Sequence changes in a minibinder for a siphovirus-type tail component protein

The target is a siphovirus-type tail component C-terminal domain-containing protein.

Target sequence: MITEDIPSNDLGGKVGGDFVISNLGEGYKATNFPDAKGWVGAGTKRGLPKAMTDFQITYKCIVEQKGKGAGRTAQHIYDSDGKLLASIGYENKYHDRKIGHIVVTLYNQKGDPKKIYDYQNKPIMYNLDRIVVYMRLRRVGNKFSIKTWKFDHIKDPDRRKPIDMDEKEWIDGGKFYQRPASIIAIYSAKYNGYKWMEMNGLGSFNTEILPKPKGARDVIIQKGDLVKIDMQAKSVVINEEPMLSEKSFGSNYFNVDSGYSELIIQPENVFDTTVKWQDRYL

Starting binder: RDFKDVEIKITEEETKDAYLMNIEFTDKKYGTSQFINIQLSKEFYKKLKKKGINLILILEVKYDF

The two are predicted to dock like this:
Amino acid sequence: MITEDIPSNDLGGKVGGDFVISNLGEGYKATNFPDAKGWVGAGTKRGLPKAMTDFQITYKCIVEQKGKGAGRTAQHIYDSDGKLLASIGYENKYHDRKIGHIVVTLYNQKGDPKKIYDYQNKPIMYNLDRIVVYMRLRRVGNKFSIKTWKFDHIKDPDRRKPIDMDEKEWIDGGKFYQRPASIIAIYSAKYNGYKWMEMNGLGSFNTEILPKPKGARDVIIQKGDLVKIDMQAKSVVINEEPMLSEKSFGSNYFNVDSGYSELIIQPENVFDTTVKWQDRYL
Amino acid sequence: RDFKDVEIKITEEETKDAYLMNIEFTDKKYGTSQFINIQLSKEFYKKLKKKGINLILILEVKYDF
């Protein structure tokens, strides 16, 4: 077992490499890892629309387990000063085993860690070639709620029936972990010198302000919606009327058969896709 | 349904091997975000640019994200 702690502050240790679209059906995977001792990884962060006193954040990953390897993929949550509040992620510190853990760690104002959840995968999960793991952290007042649910990605690619679920609550009795959330980041890492267990950490994830604002929708894009993307104009229209009624004359249209090696759209298996080829010179 | 309180952010990156486009949908009132990721192979992207061809993608959502 690797005993060195995985970096968890301000995108942690040696941040480098890139994210690319994963070939595992959705999300991004880290690549081009730097050649440096210990944990190395790719990271990215963004500001939240609002600082969140109470929140619910769902993180998802897909883990390729055909080979053995070490890795972590996590969502990090920071305050407005850029100090770490929480890390929610999946990790395997066993370079010679497929036994991963779901780990939630909170951080006080000084940066001291408090692990509040450590769930070891059961045989029904680690004996599979590929799993999908959902991890939800909720804070309401001093109460933290954790829910995890998992799927066989190969036999159940549409995630119809979880093969494992777990829940835990934890009370911040000392109120050490109450700072507002303002920044999130994704960090995906390997341990240099060991085989990397491929982990996609940028699938669909959801950040919710609590309590839910009156009139807020549960989701933005849902089953039955039609999303039109013009790649050169960089425009998106949702639930547009049929384009044929509004097209200019002289446009050429071609259907592209499933040439997914040339064009990949994620999340996989969510959409029926029509591709129109448009000659911009007409 | 309407989408007047939805912010759409598009980010693009051209890497060694691909052209990437990420489309982020954010509910400004609720803070919920969803993503659609698009990748073109480098060769395909260059071919489309050389020929002056645009892609319009029409995605019908069959399952929840």
């Amino acid at each position: 077992m690797i005993t060195e702690d995985i970096p968890s502050n301000d995108l942690g240790g040696k941040v480098g490499g890139d994210f690319v679209i994963s070939n595992l059906g959705e999300g991004y995977k880290a690549t081009n890892f730097p050649d440096a001792k210990g944990w190395v990884g790719a990271g990215t962060k963004r500001g939240l629309p609002k600082a969140m006193t109470d929140f619910q954040i769902t993180y998802k990953c897909i883990v390729e387990q055909k080979g053995k390897g070490a890795g972590r993929t996590a969502q990090h949550i920071y305050d407005s000063d850029g100090k770490l509040l929480a890390s929610i992620g999946y990790e395997n510190k066993y370079h010679d085993r497929k036994i991963g853990h779901i780990v939630v760690t909170l951080y006080n104002q000084k940066g001291d860690p408090k692990k509040i959840y450590d769930y070891q995968n059961k045989p029904i999960m680690y004996n599979l070639d590929r799993i999908v793991v959902y991890m939800r952290l909720r804070r309401v007042g001093n109460k933290f709620s954790i829910k995890t649910w998992k799927f066989d990605h190969i036999k159940d690619p549409d995630r119809r029936k979880p093969i494992d679920m777990d829940e835990k609550e934890w009370i911040d009795g000392g109120k050490f972990y109450q700072r507002p959330a303002s920044i999130i980041a994704i960090y995906s890492a390997k341990y240099n010198g060991y085989k990397w267990m491929e982990m996609n950490g940028l699938g669909s994830f959801n950040t919710e302000i609590l309590p839910k604002p009156k009139g807020a929708r549960d989701v933005i894009i849902q089953k039955g919606d039609l999303v039109k993307i013009d790649m050169q104009a960089k425009s998106v229209v949702i639930n547009e009327e049929p384009m044929l009624s509004e097209k200019s004359f002289g446009s050429n249209y071609f259907n592209v058969d499933s040439g997914y090696s040339e064009l990949i759209i994620q999340p996989e298996n969510v959409f029926d896709t029509t591709v129109k080829w448009q000659d911009r010179y007409l | 349904r309407d989408f007047k309180d939805v912010e759409i952010k598009i980010t693009e990156e051209e890497t060694k091997d691909a052209y990437l486009m990420n489309i982020e949908f954010t509910d400004k009132k609720y803070g919920t975000s969803q993503f659609i990721n698009i990748q073109l192979s480098k060769e395909f992207y260059k071919k489309l640019k050389k020929k002056g061809i645009n892609l319009i993608l029409i995605l019908e959502v069959k399952y929840d994200f």

All structures and binding changes here are a model's predictions, not experimental observations.

1. Histidine in place of the binder's Gln34 makes no appreciable computed difference, so the starting design remains the incumbent. Glutamine packs on the target's Ile220 and Ile221 and hydrogen-bonds to their backbone, whereas histidine only rests against Ile220. Those bonds seem dispensable, or are offset by new packing from binder Val61 and Lys62.

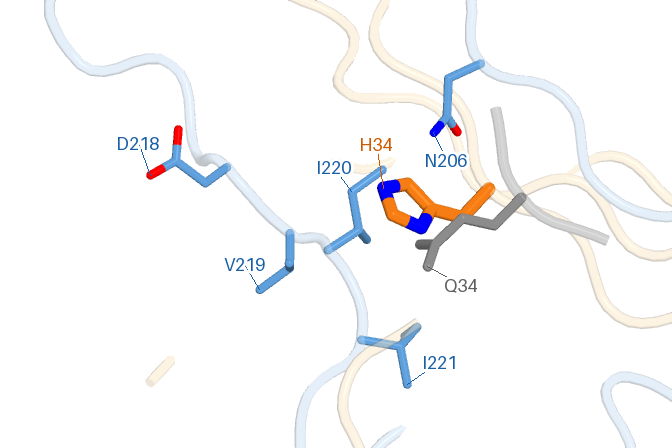
Histidine in place of Gln34 near target Val219, Ile220 and Ile221, with the old side chain gray, the new one orange and target residues blue. In every panel, a dashed line is a polar contact in that particular model; some don't hold up in repeat predictions, and the text doesn't count them.

2. Arginine in place of Lys51, in the binder's helix, outperforms the incumbent in silico and is carried forward. Lysine has no persistent target contact, and arginine only grazes the target's Asp279 and Tyr281. Attraction to the aspartate may help, but such faint contacts hardly explain the gain.

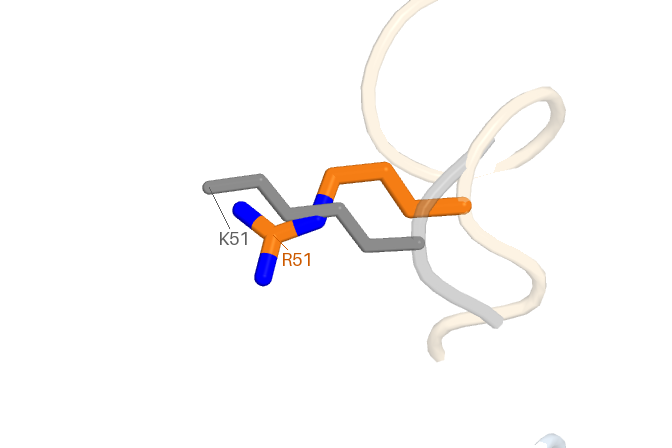
Arginine in place of Lys51, with no target residue near enough to be drawn.

3. Tyrosine in place of Asn37, together with serine in place of Ile53, is computed to be neutral, and neither is kept. Tyrosine on the binder's third strand retains the backbone bond to target Gln266 and packs on it, but gives up asparagine's contacts with target Ile21 and Tyr28. Serine still lies against target Trp277 and adds hydrogen bonds to it and Asp279. Gains and losses may cancel.

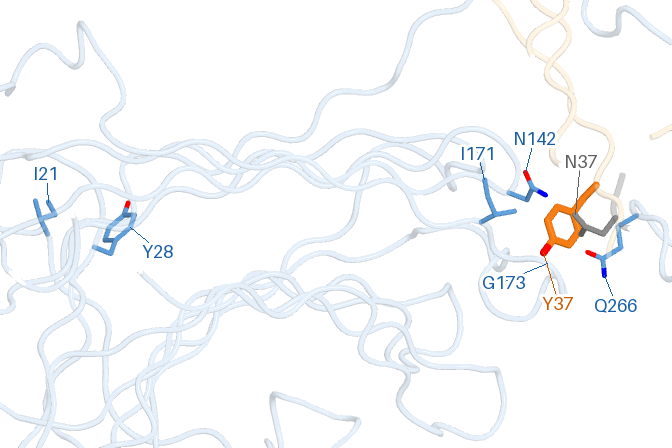
Tyrosine in place of Asn37, with target Ile21, Tyr28 and Gln266.

4. With glutamate in place of Tyr63, near the binder's C-terminus, the calculation shows no preference, and the incumbent stays. Packing on target Val270 disappears while the backbone bond to it survives, suggesting that the ring matters little. Binder Glu24 also loses its salt bridge to target Arg46, with no net penalty.

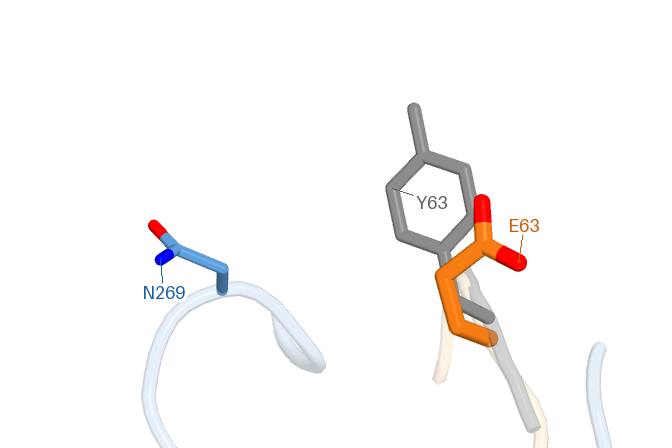
Glutamate in place of Tyr63 near target Asn269, with the old binder superimposed on the new pose.

5. Aspartate in place of Asn54, on the binder's fourth strand, ties with the incumbent in silico and is dropped. Asparagine's side chain hydrogen-bonds to the target's Asp230, Gln278 and the Gln232 backbone. Aspartate loses these bonds but keeps the backbone pairing with Gln278 and packs on Gln232 and Arg280, whose positive charge may compensate.

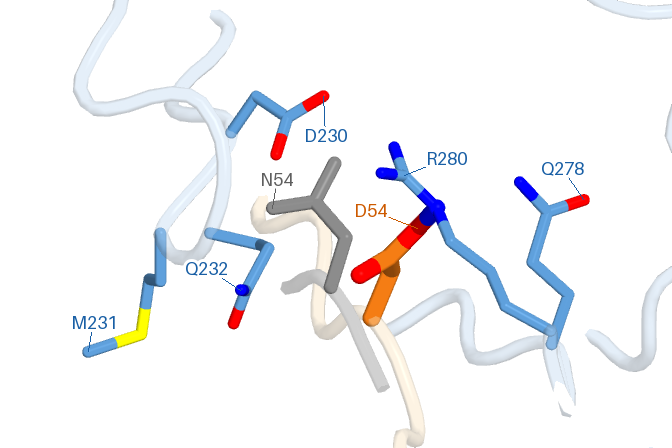
Aspartate in place of Asn54, among target Asp230, Gln232, Gln278 and Arg280.

6. Glutamate in place of Leu57, midway along the same binder strand, is computed to be unfavorable and is discarded. Leucine packs on the target's Met231 and Val275. Glutamate keeps the backbone bond to Ile229 and lies against Met231 and Ile265, all nonpolar residues. The likely cost is taking a carboxylate out of water without a charged partner.

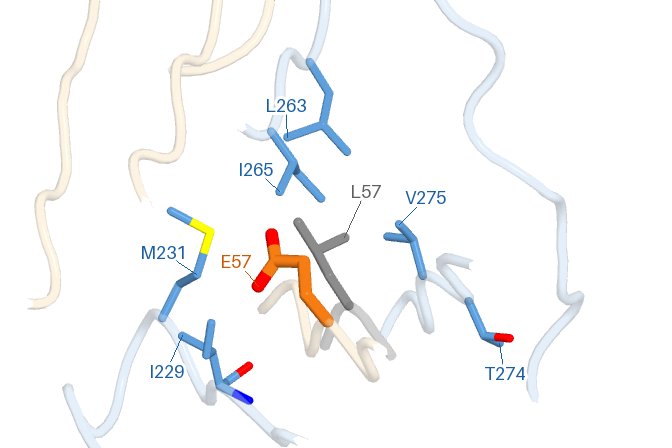
Glutamate in place of Leu57, surrounded by target Ile229, Met231, Ile265 and Val275.

7. Methionine in place of Ile8, combined with leucine in place of Glu24, underperforms in silico, leaving the incumbent unchanged. On the binder's first strand, methionine extends isoleucine's contact with target Val236 to Met243, Leu244 and Ser245. On its second, leucine forfeits the salt bridge to target Arg46 and merely brushes Pro49. That bridge is a tempting explanation, but variant 4 loses it too, and neither change is tested alone.

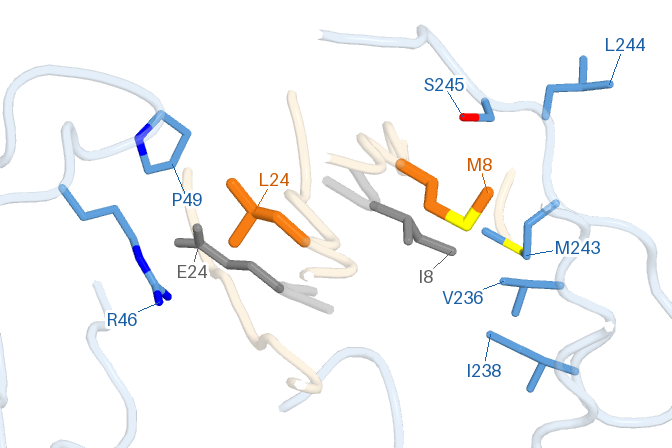
Methionine in place of Ile8 and leucine in place of Glu24, with target Val236, Met243, Arg46 and Pro49.

8. The calculation favors proline in place of the binder's Asn37, and this variant becomes the incumbent. Proline loses the hydrogen bond to target Tyr28, but preserves the backbone bond to Gln266 and packs on Ile21, Tyr28 and Gln266 together. Its compact ring may fit here better than the tyrosine of variant 3, and may also stiffen the strand. Elsewhere, binder Tyr30 and Gly31 gain hydrogen bonds to target Glu208 and Thr207.

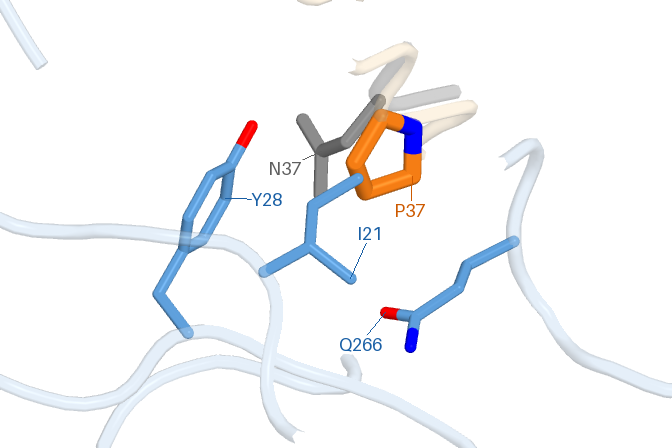
Proline in place of Asn37, beside target Ile21, Tyr28 and Gln266.

9. Serine in place of Ile56, on the binder's fourth strand, is computed to change little and is not adopted. Isoleucine lies across the target's Lys228, Asp230, Lys276 and Gln278, while serine keeps only the backbone bond to Lys276. Packing against these polar side chains apparently contributes little, unlike the nonpolar contacts of neighboring binder Leu57.

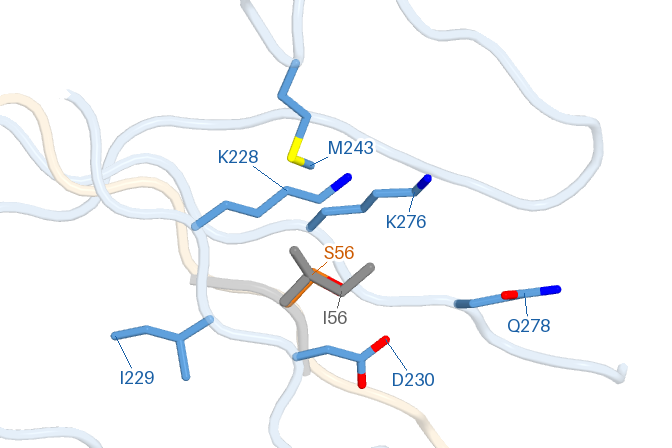
Serine in place of Ile56, with target Lys228, Asp230, Lys276 and Gln278.

10. Valine in place of Ile10, on the binder's first strand, performs much like the incumbent in silico, so isoleucine stays. The shorter side chain still touches target Lys234 but no longer reaches Ser235 or Val236. That extra reach appears to be optional.

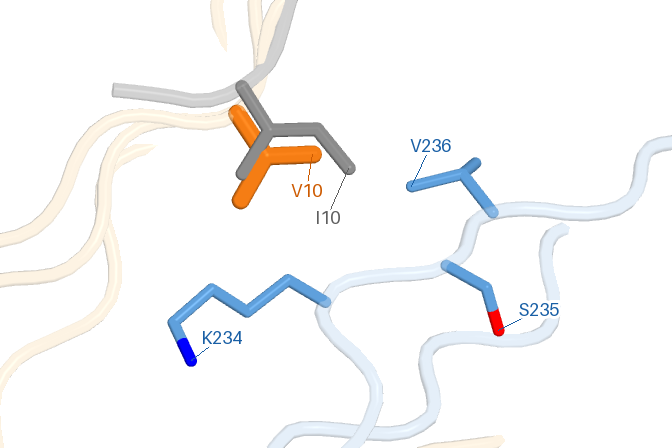
Valine in place of Ile10, next to target Lys234, Ser235 and Val236.

11. Valine in place of the binder's Leu55 is neither favored nor disfavored by the calculation, and is set aside. Both residues pack on the target's Met231 and Trp277 and make a backbone bond to Met231. Valine is nonpolar and well suited to strands, which probably lets it do the same job.

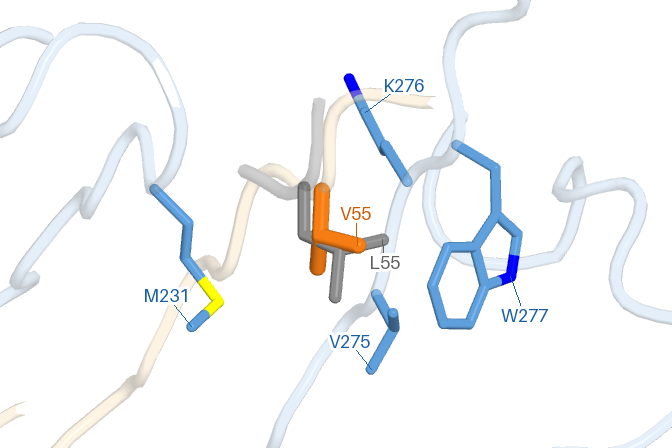
Valine in place of Leu55, with target Met231 and Trp277.

12. Glutamate in place of Lys29, along with tyrosine in place of Phe44, is computed to be favorable, and both enter the incumbent. In a binder loop, glutamate trades lysine's packing on target Pro213 for a salt bridge with Lys50. In the helix, tyrosine stays against target Glu262 and exchanges packing on Phe254 and Trp277 for a hydrogen bond to Trp277. Either new polar contact could account for the gain.

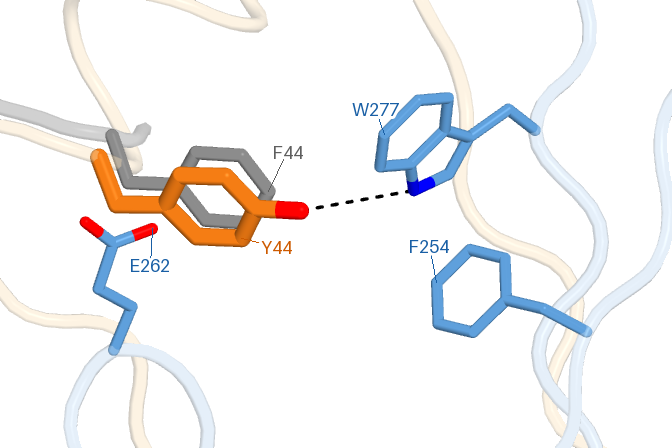
Tyrosine in place of Phe44, with target Phe254, Glu262 and Trp277.

13. Asparagine in place of Asp27, on the binder's second strand, is strongly disfavored by the calculation and is not retained. Aspartate forms a salt bridge with target Arg217 and packs on Ile220. Asparagine, similar in size but uncharged, loses the bridge and only skims Pro49 and Ile220. Binder Tyr30 also loses its hydrogen bond to target Glu208, so the charge pair may anchor this whole stretch.

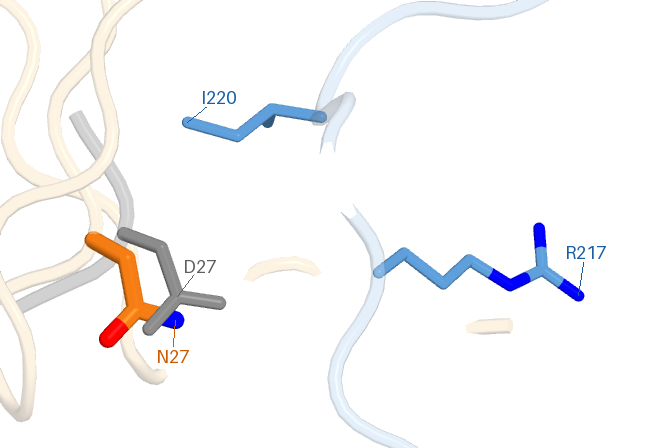
Asparagine in place of Asp27, with target Arg217 and Ile220.

14. Tyrosine in place of Leu40, on the binder's third strand, comes out level in silico, and the incumbent stands. Both side chains pack on the target's Met231 and Leu263. The site seems to have room for an aromatic ring without rewarding it.

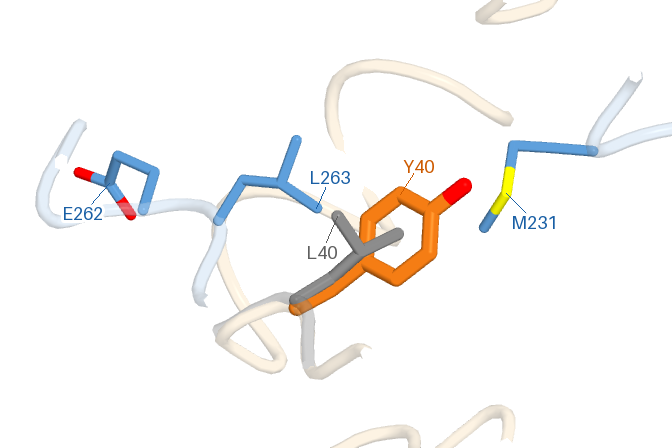
Tyrosine in place of Leu40, near target Met231 and Leu263.

The best design overall is variant 12, which carries Glu29, Pro37, Tyr44 and Arg51. It far outperforms the starting binder in silico, with a confidently predicted interface.

Final binder: RDFKDVEIKITEEETKDAYLMNIEFTDKEYGTSQFIPIQLSKEYYKKLKKRGINLILILEVKYDF

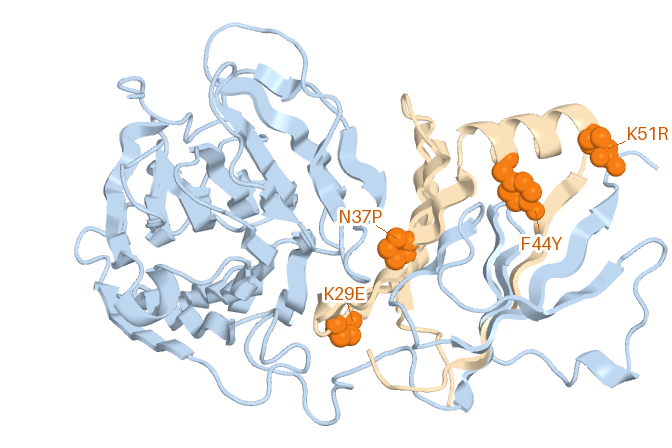
The final complex, with the target pale blue, the binder pale orange and side chains that differ from the start as orange spheres.

The predictions favor a binder built on backbone strand pairing. Its fourth strand runs between target residues 224–231 and 272–278, and its third pairs with 262–266. Binder Leu55, Leu57 and Leu59 cover a nonpolar surface that includes target Ile229, Met231, Val275 and Trp277. Valine serves at binder position 55 and tyrosine at nearby 40, but 57 appears to need a nonpolar side chain.

Around that core, the calculation favors a negative charge at binder position 27 facing target Arg217, proline at 37 and arginine at 51. It also favors Glu29 with Tyr44, tested only as a pair. Binder positions 10, 34, 54, 56 and 63 tolerate the substitutions tried. The things to avoid, by these predictions, are neutralizing Asp27 above all, burying a carboxylate at 57, and combining Met8 with Leu24.